How does an antibody grip a surface crowded with charge? This site on a DUF1805 domain-containing protein from Planctomycetota spreads across helices and loops, mixing many acidic side chains with a few basic and nonpolar ones. Charged groups are costly to pull out of water, so a binder must give them partners or leave them solvated.

Target sequence: MSQPLPRHTTRELSFENGTAIGISNRWNGGQYCSILTEAGIVGCGIYDLATATEFGQAIAIAKGTPEIPLVEPEDLFDAPIVGCTPRAEEIGVRPGMTGREAAELMLKAGP

Starting antibody Fv: VH: QITLKESGPTLVKPTQTLTLTCTFSGFSLSTGIVYESWIRQPPGKALEWLASINKFDDKYNNPSLKSRLTVTKDTSKNQVVLTMTNMDPVDTATYYCARIDLGGRPYLYIDVWGQGTLVTVSS VL: DIQMTQSPSSLSTSVGDRVTITCRASQGISKYLAWYQQKPGKAPKLLIYAASTLQSGVASRFSGSGSGTDFTFTISSLQPEDVATYFCQQDYDVQFTFGQGTKLEIK

Folding the sequences together gives this model.
Amino acid sequence: MSQPLPRHTTRELSFENGTAIGISNRWNGGQYCSILTEAGIVGCGIYDLATATEFGQAIAIAKGTPEIPLVEPEDLFDAPIVGCTPRAEEIGVRPGMTGREAAELMLKAGP
Amino acid sequence: QITLKESGPTLVKPTQTLTLTCTFSGFSLSTGIVYESWIRQPPGKALEWLASINKFDDKYNNPSLKSRLTVTKDTSKNQVVLTMTNMDPVDTATYYCARIDLGGRPYLYIDVWGQGTLVTVSS
Amino acid sequence: DIQMTQSPSSLSTSVGDRVTITCRASQGISKYLAWYQQKPGKAPKLLIYAASTLQSGVASRFSGSGSGTDFTFTISSLQPEDVATYFCQQDYDVQFTFGQGTKLEIK
């Protein structure tokens, strides 16, 4: 019998300003999801904004609730952004926006 | 030329629901990254943001008023509608619709204002 | 929400004088602050965005400075047509907020 493996799923997500990659990772006691674009990432709270800022990366993190946890990349669509890096701010991302709008702004900005 | 125009009642009784329509021309919510926002100003007082909506139907409401506010859009008619329930005399204000164009510059300042419409709430 | 505290609430001064108005944010907002001019019965007009960048078509006597929490708006030499109320707006958060305004008059 093989041992259980952690789960990783990936899929394309269609937005008006382009296509992003949605990921979901799950393991014993942990999980995270992200929307990946060439310009940056919309993710859950596992991302460290201080490190992302040091490397000049555009990252925005969203917050779920116990009722609506962030498990699949689509869960980020309506979740509010609670923090982002200076590079994400230059793209136009702001606290309070939805993850969908943050992703659209990153796709419009491009690489 | 970009224009925004507010329309709706100018007199509302307490407890009634206010419905205001913003009709715009010279741009479309279906292109670019544009917000339509509602902002009010009581006579002689500060501006207060009420609500915003974009083409993706993302809706942002002032949390102090959120249970009273509904914003919807009809992109084919170039219209956004604000509904505000349970009106009170303290809600007497000039109501503006406004545009924010993130596609132009990535900032949330207002680049175009409507003329505003005074709504009076009294018995 | 982010509260904007503007001072003074009113100011009366002479043509040619330097005018200074301040806004303080309740938390850091980087450079995401705009200044508006509003004349009676009219909608506001954008003067400055990004704390210090002059909007196209705005006279060079207007300027802005600051970042973080403390911001300053300046008219280098007051003109008669500058009589108005001036507002700051934070545009850091999508739930944007305004200062209460400064009414500027000429003595």
């Amino acid at each position: 019998m093989s041992q259980p493996l952690p789960r990783h799923t990936t899929r394309e997500l269609s937005f008006e300003n382009g296509t992003a990659i949605g990921i979901s990772n799950r393991w014993n006691g942990g999980q995270y999801c992200s929307i990946l674009t060439e310009a940056g990432i919309v993710g859950c709270g596992i991302y460290d904004l201080a490190t992302a800022t040091e490397f000049g990366q555009a990252i925005a993190i969203a917050k779920g609730t116990p009722e609506i946890p962030l498990v699949e990349p689509e869960d980020l669509f309506d979740a509010p952004i609670v923090g982002c890096t200076p590079r994400a701010e230059e793209i136009g991302v702001r606290p309070g926006m939805t993850g969908r709008e943050a992703a659209e702004l990153m796709l419009k900005a491009g690489p | 030329q970009i224009t925004l125009k507010e329309s709706g009642p100018t007199l509302v009784k307490p407890t009634q629901t206010l419905t205001l329509t913003c009709t715009f021309s010279g741009f479309s919510l279906s292109t670019g990254i544009v917000y339509e926002s509602w902002i009010r100003q009581p006579p002689g007082k500060a501006l207060e943001w009420l609500a915003s909506i974009n083409k993706f139907d993302d809706k942002y409401n002032n949390p102090s008023l959120k249970s009273r506010l509904t914003v919807t859009k009809d992109t084919s008619k170039n219209q956004v509608v604000l509904t505000m329930t349970n009106m009170d005399p303290v809600d007497t204000a000039t109501y503006y619709c406004a545009r924010i164009d993130l596609g132009g510059r990535p900032y949330l300042y207002i680049d175009v204002w409507g003329q505003g419409t005074l709504v009076t709430v009294s018995s | 929400d982010i509260q904007m505290t503007q001072s003074p609430s009113s100011l009366s001064t002479s043509v040619g004088d330097r005018v200074t108005i301040t806004c303080r944010a309740s938390q850091g907002i980087s450079k995401y602050l705009a200044w508006y001019q509003q004349k009676p019965g009219k909608a506001p007009k954008l003067l400055i965005y990004a704390a210090s960048t002059l909007q196209s078509g705005v006279a060079s006597r207007f300027s802005g400075s600051g970042s973080g929490t403390d911001f300053t708006f300046t008219i280098s030499s007051l003109q008669p047509e500058d009589v108005a109320t001036y507002f700051c707006q934070q545009d850091y958060d999508v739930q944007f907020t305004f200062g209460q305004g400064t009414k500027l008059e000429i003595k």

All structures and binding effects here are computed rather than measured. HC and LC mark the binder's heavy and light chains, each numbered sequentially. Every mutant is made from, and compared with, the baseline, which is the best design so far.

Would the mutant with valine in place of HC Ile33 be a stronger or a weaker candidate for binding the target? Weaker, the prediction says. In CDR-H1, isoleucine rests against the target's Leu105 and Lys108. Valine reaches both too, and LC Tyr32 gains a hydrogen bond to target Glu89. The contacts do not explain the loss, though a side chain one carbon smaller may fit less snugly.

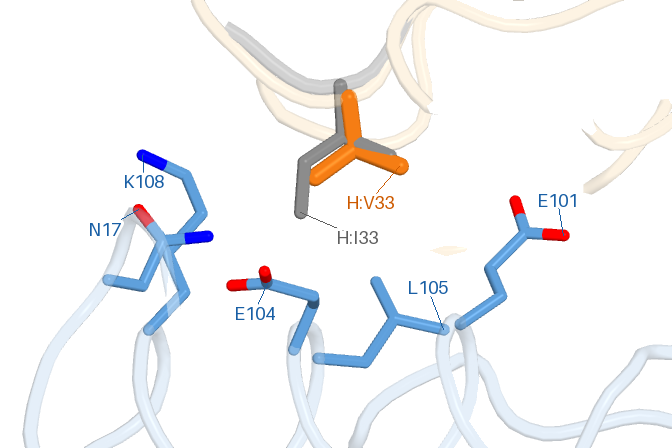
Valine (orange) in place of HC Ile33 (gray), with target residues in blue, including Glu104, Leu105 and Lys108. Dashes in these pictures mark polar contacts in a single prediction; the text follows the consensus of the predictions, so the two can differ.

Is it true that arginine in place of HC Lys55 makes a poorer binder than the baseline? Yes, predicted binding is far poorer. This CDR-H2 lysine lies against target Glu16 and forms a salt bridge with it. With arginine, the antibody cannot be reliably placed on the target. Since the charge is conserved, the bulk or geometry of the guanidinium group is the likely problem.

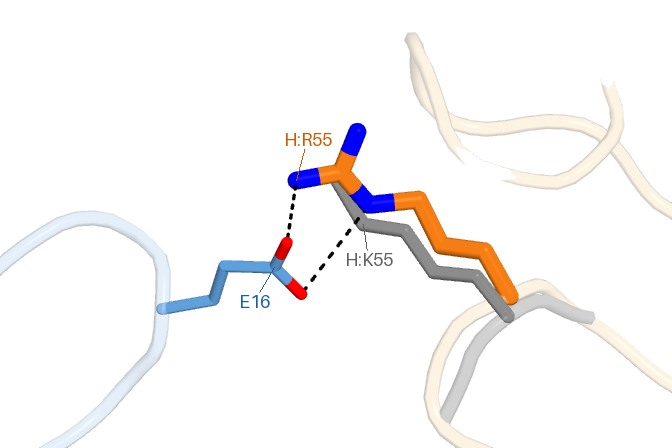
Arginine in place of HC Lys55, with target Glu16.

With tyrosine in place of HC Pro106, in which direction does predicted binding move? Sharply downward. The backbone of this CDR-H3 proline hydrogen-bonds to target Arg94, whereas the mutant has no dependable bound structure. Proline may hold the loop in a suitable shape, or there may be no room for the tyrosine ring.

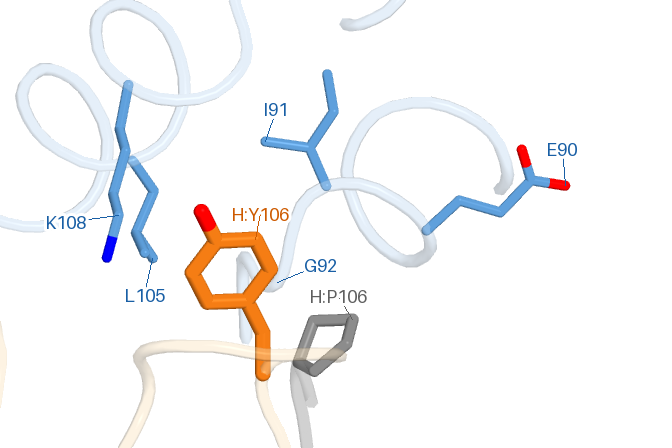
Tyrosine in place of HC Pro106, with target Glu90, Ile91, Gly92, Leu105 and Lys108.

Does the mutant with lysine in place of HC Phe56 lose affinity for the target? Yes, a large loss is predicted. The CDR-H2 phenylalanine leans on target Glu16 and Glu104. Lysine could in principle pair with either, yet no convincing complex emerges. A flat ring against these side chains seems to be worth more than an opposite charge.

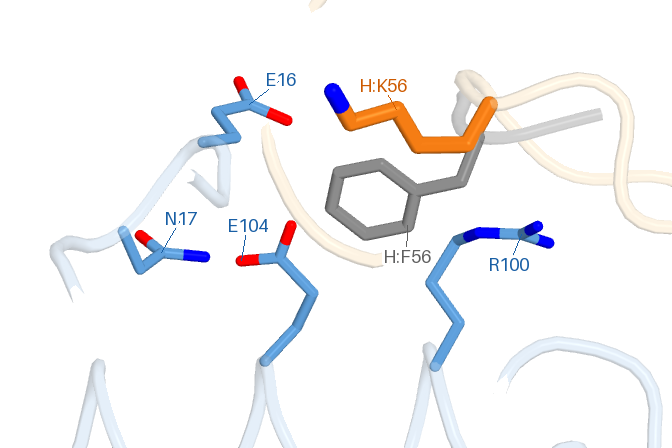
Lysine in place of HC Phe56, with target Glu16, Asn17, Arg100 and Glu104.

What's the verdict on histidine in place of HC Phe56? Unfavorable, with much weaker computed binding. Histidine still offers a ring to target Glu16 and Glu104, but the binding mode becomes uncertain. Aromatic character alone appears insufficient, and phenylalanine's greater size and hydrophobicity probably matter.

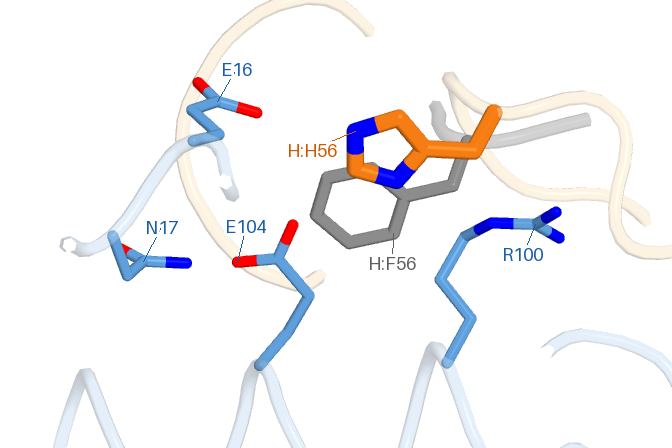
Histidine in place of HC Phe56, with target Glu16, Asn17, Arg100 and Glu104.

Would leucine in place of HC Asp58 make a stronger or a weaker candidate? Far weaker, by prediction. This CDR-H2 aspartate sits near the like charges of target Asp78 and Glu101, but it also touches and hydrogen-bonds to target Thr98 and forms a salt bridge with target Arg100. The leucine mutant finds no clear placement, suggesting that those polar bonds outweigh the repulsion.

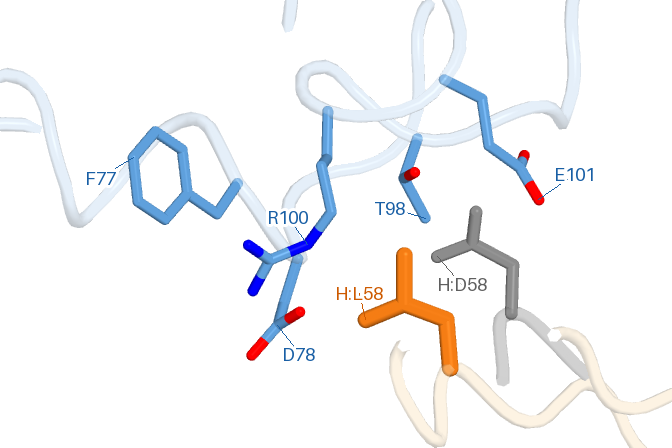
Leucine in place of HC Asp58, with target Asp78, Thr98, Arg100 and Glu101.

Is it true that aspartate in place of HC Gly104 makes a poorer binder than the baseline? No, it is predicted to bind more strongly, and it becomes the new baseline. Neither residue keeps a steady contact with the target from this CDR-H3 position, so the contacts offer no explanation. One possibility is that replacing a flexible glycine steadies the loop.

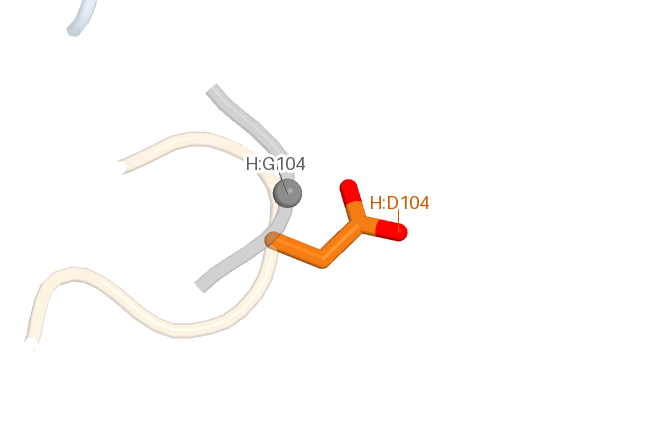
Aspartate in place of HC Gly104, with no target residue near enough to show.

With phenylalanine in place of HC Tyr60, in which direction does predicted binding move? Upward, and the mutation joins HC Asp104 in the baseline. The CDR-H2 tyrosine lies against target Met97 and Thr98, hydrogen-bonding to the Thr98 backbone and to target Glu101. Phenylalanine retains only the packing against Thr98. HC Ile33 also loses touch with target Lys108, and HC Phe56 with target Glu16. These losses cannot account for a gain, but perhaps the hydroxyl's bonds do not repay the cost of taking it out of water.

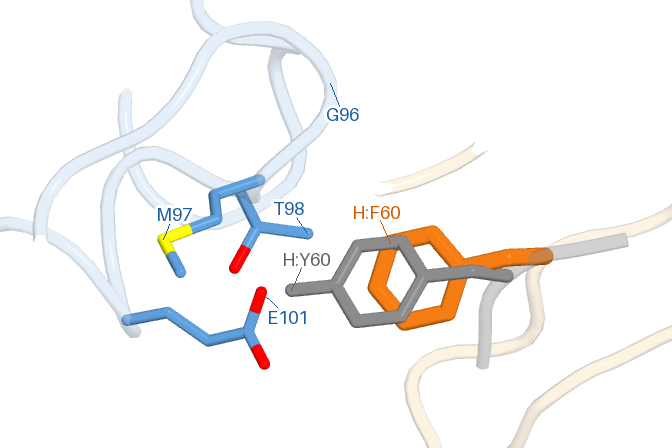
Phenylalanine in place of HC Tyr60, with target Gly96, Met97, Thr98 and Glu101.

Does the mutant with leucine in place of HC Phe60 lose affinity? Yes, modelled affinity falls steeply. Where phenylalanine rests on target Thr98, leucine leaves the whole docking arrangement in doubt. Both tyrosine and phenylalanine fare better here, so the position appears to need an aromatic ring as well as nonpolar surface.

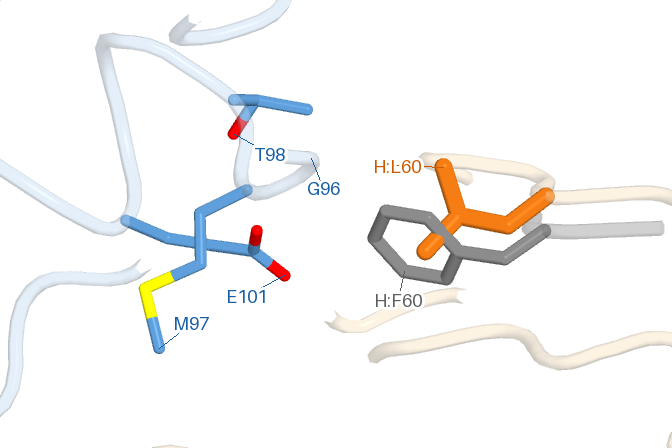
Leucine in place of HC Phe60, with target Gly96, Met97, Thr98 and Glu101.

What's the verdict on arginine in place of HC Asn54? Very unfavorable for predicted binding. The CDR-H2 asparagine donates a hydrogen bond to target Glu101. Arginine brings a complementary charge but yields no trustworthy complex, possibly because it is too long for a space that suits a small amide.

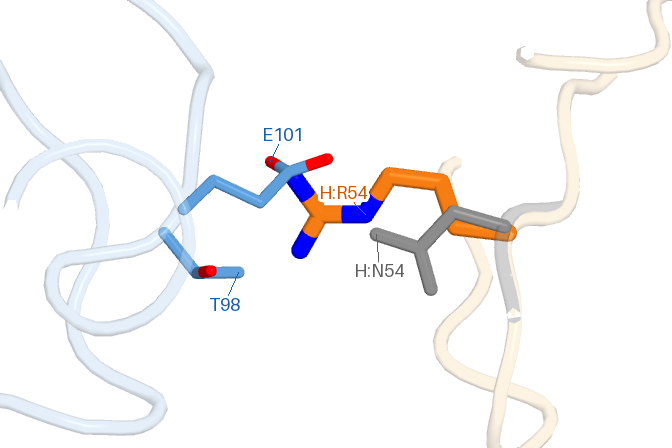
Arginine in place of HC Asn54, overlaid on the baseline's pose, with target Thr98 and Glu101.

Would arginine in place of HC Tyr35 make a stronger or a weaker candidate? Much weaker, as computed. The CDR-H1 tyrosine both presses against target Glu101 and hydrogen-bonds to it, and arginine trades this for a salt bridge. Elsewhere, HC Lys55 gains packing against target Glu16, while LC Tyr92 loses a hydrogen bond it makes to target Glu89 in the baseline. The new ion pair apparently cannot replace the fit of the ring.

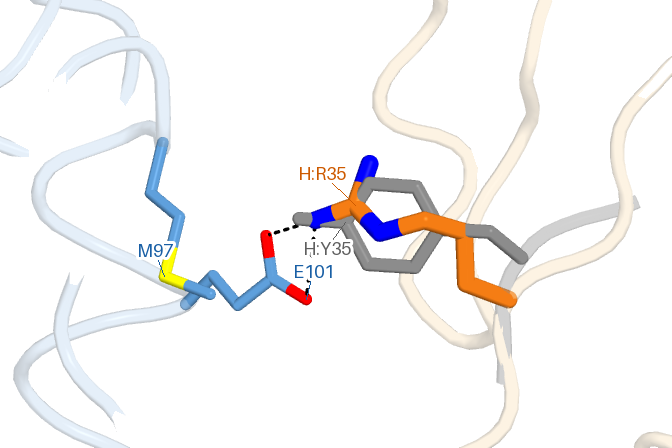
Arginine in place of HC Tyr35, with target Met97 and Glu101.

Is it true that tyrosine in place of HC Asn54 makes a poorer binder than the baseline? Yes, it is expected to be far poorer. Tyrosine could in theory take over the hydrogen bond to target Glu101, but how this mutant would sit on the target is unresolved. Together with the arginine result, this points to a size limit.

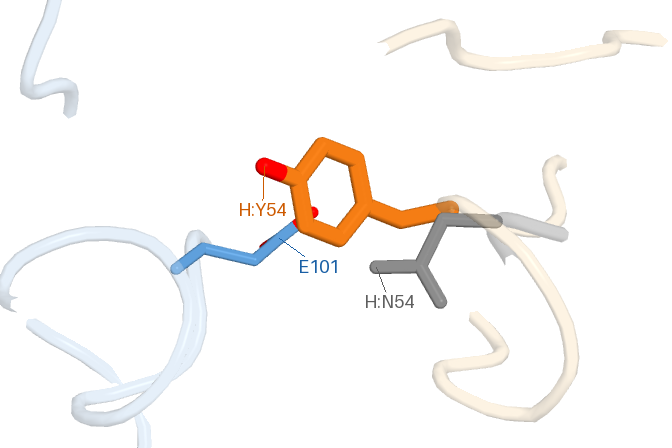
Tyrosine in place of HC Asn54, overlaid on the baseline's pose, with target Glu101.

With serine in place of LC Tyr92, in which direction does predicted binding move? Downward. This CDR-L3 tyrosine hydrogen-bonds to target Glu89 and lies against target Pro95. Serine only grazes target Arg94 and Pro95, and HC Pro106 loses its contact with target Gly92. Serine has a hydroxyl too, but it seems too short to do either of tyrosine's jobs.

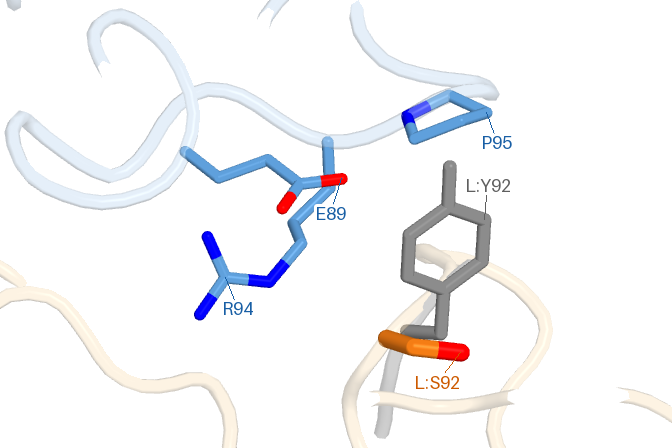
Serine in place of LC Tyr92, with target Glu89, Arg94 and Pro95.

Does the mutant with lysine in place of HC Asp58 lose affinity? Yes, the computed loss is large, and no credible bound arrangement is found. A positive charge might suit target Asp78 and Glu101, but it would face target Arg100, aspartate's salt-bridge partner. As with leucine, giving up aspartate's bonds to Arg100 and target Thr98 is the probable cost.

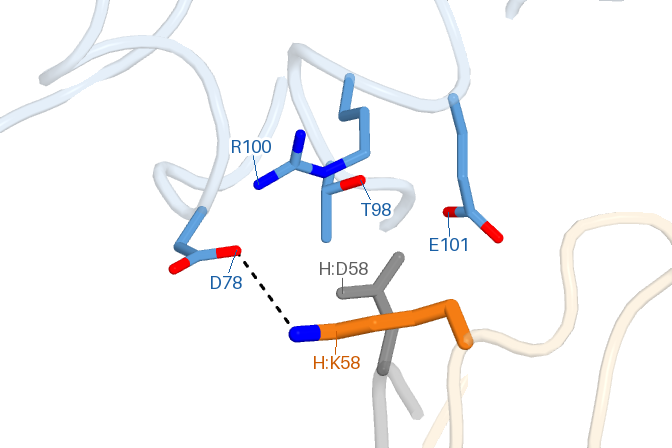
Lysine in place of HC Asp58, with target Asp78, Thr98, Arg100 and Glu101.

What's the verdict on serine in place of HC Phe56? Unfavorable, with far weaker predicted binding. In the current baseline, the ring sits against target Arg100 and Glu104. Serine merely brushes Arg100, and HC Ile33 loses its own contact with target Glu104. Taken with lysine and histidine, this suggests a need for a broad nonpolar face.

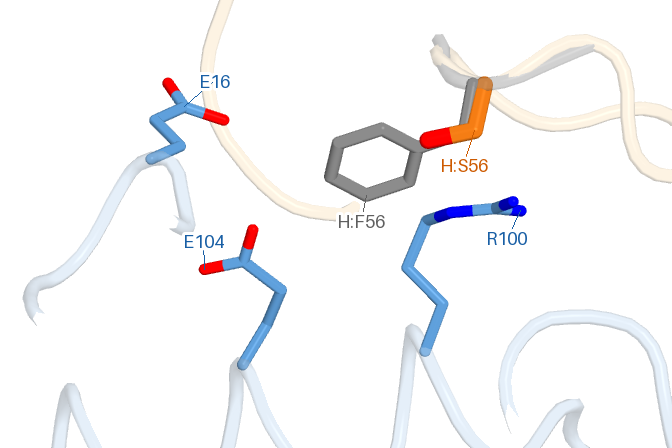
Serine in place of HC Phe56, with target Glu16, Arg100 and Glu104.

Would threonine in place of LC Asp93 make a stronger or a weaker candidate? Stronger, by prediction, and the mutation is carried into the baseline. Either residue in this CDR-L3 position touches target Pro95, but with threonine the neighboring LC Tyr92 adds packing against target Glu89. That closer fit may help, as may removing a negative charge near a largely acidic surface.

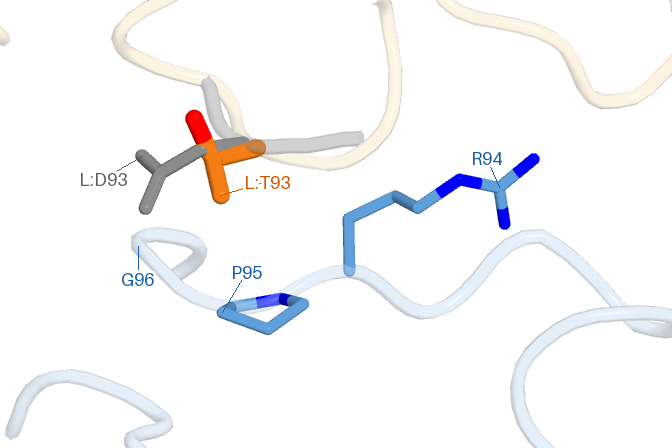
Threonine in place of LC Asp93, with target Arg94, Pro95 and Gly96.

Is it true that leucine in place of LC Asp91 makes a poorer binder than the baseline? Yes, modelled binding is weaker. This CDR-L3 aspartate hydrogen-bonds through its backbone to target Arg94, which leucine scarcely reaches. HC Leu108 also loses contact with Arg94, and LC Tyr92 loses its hydrogen bond and packing with target Glu89. In return, LC Tyr32 gains hydrogen bonds to both of those target residues, and HC Ile33 meets target Glu101. Because a side-chain mutation disrupts a backbone bond, the loop has probably shifted.

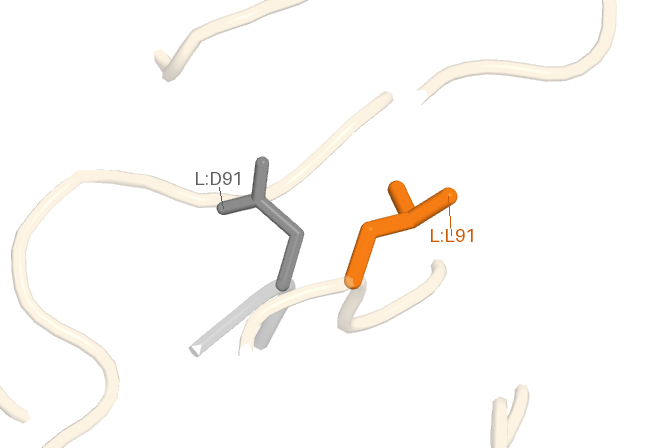
Leucine in place of LC Asp91, with no target residue near enough to show.

The best design overall carries aspartate in place of HC Gly104, phenylalanine in place of HC Tyr60 and threonine in place of LC Asp93. It is predicted to bind far better than the starting antibody, and its interface is modelled with confidence.

Final sequence: VH: QITLKESGPTLVKPTQTLTLTCTFSGFSLSTGIVYESWIRQPPGKALEWLASINKFDDKFNNPSLKSRLTVTKDTSKNQVVLTMTNMDPVDTATYYCARIDLGDRPYLYIDVWGQGTLVTVSS VL: DIQMTQSPSSLSTSVGDRVTITCRASQGISKYLAWYQQKPGKAPKLLIYAASTLQSGVASRFSGSGSGTDFTFTISSLQPEDVATYFCQQDYTVQFTFGQGTKLEIK

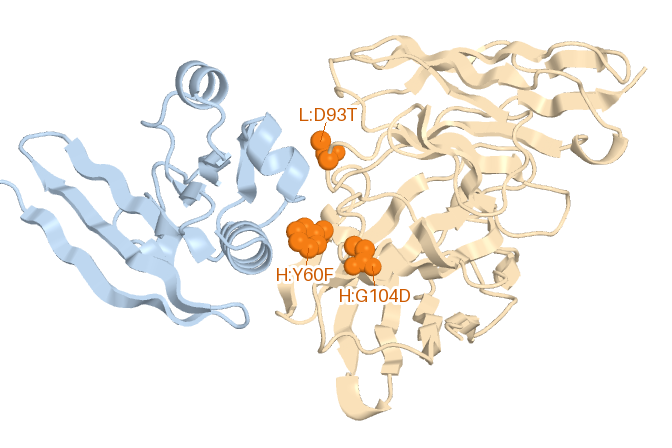
The final complex, with the target pale blue, the binder pale orange and the mutated side chains as orange spheres.

What, then, does this target want from a binder? The predictions favor well-fitted polar partners: HC Tyr35 and a compact HC Asn54 for target Glu101, HC Lys55 for target Glu16, and HC Asp58 for target Thr98 and Arg100. Around them, they favor nonpolar packing from phenylalanines at HC 56 and 60 and isoleucine at HC 33.

Along the target's stretch from Glu89 to Met97, they favor keeping HC Pro106 and LC Asp91, whose backbones bond to Arg94, with LC Tyr92 spanning Glu89 and Pro95 and a neutral threonine at LC 93. HC Leu108, LC Tyr32 and LC Val94 also contact this stretch, though their alternatives are untested. Away from direct contact, aspartate is preferred to glycine at HC 104.

The predictions argue against replacing the contacting rings with smaller or nonaromatic groups, enlarging HC Asn54, Lys55 or Pro106, and adding positive charge simply because the site is acidic. Here, the shape and placement of a side chain appear to count for more than an opposite charge alone.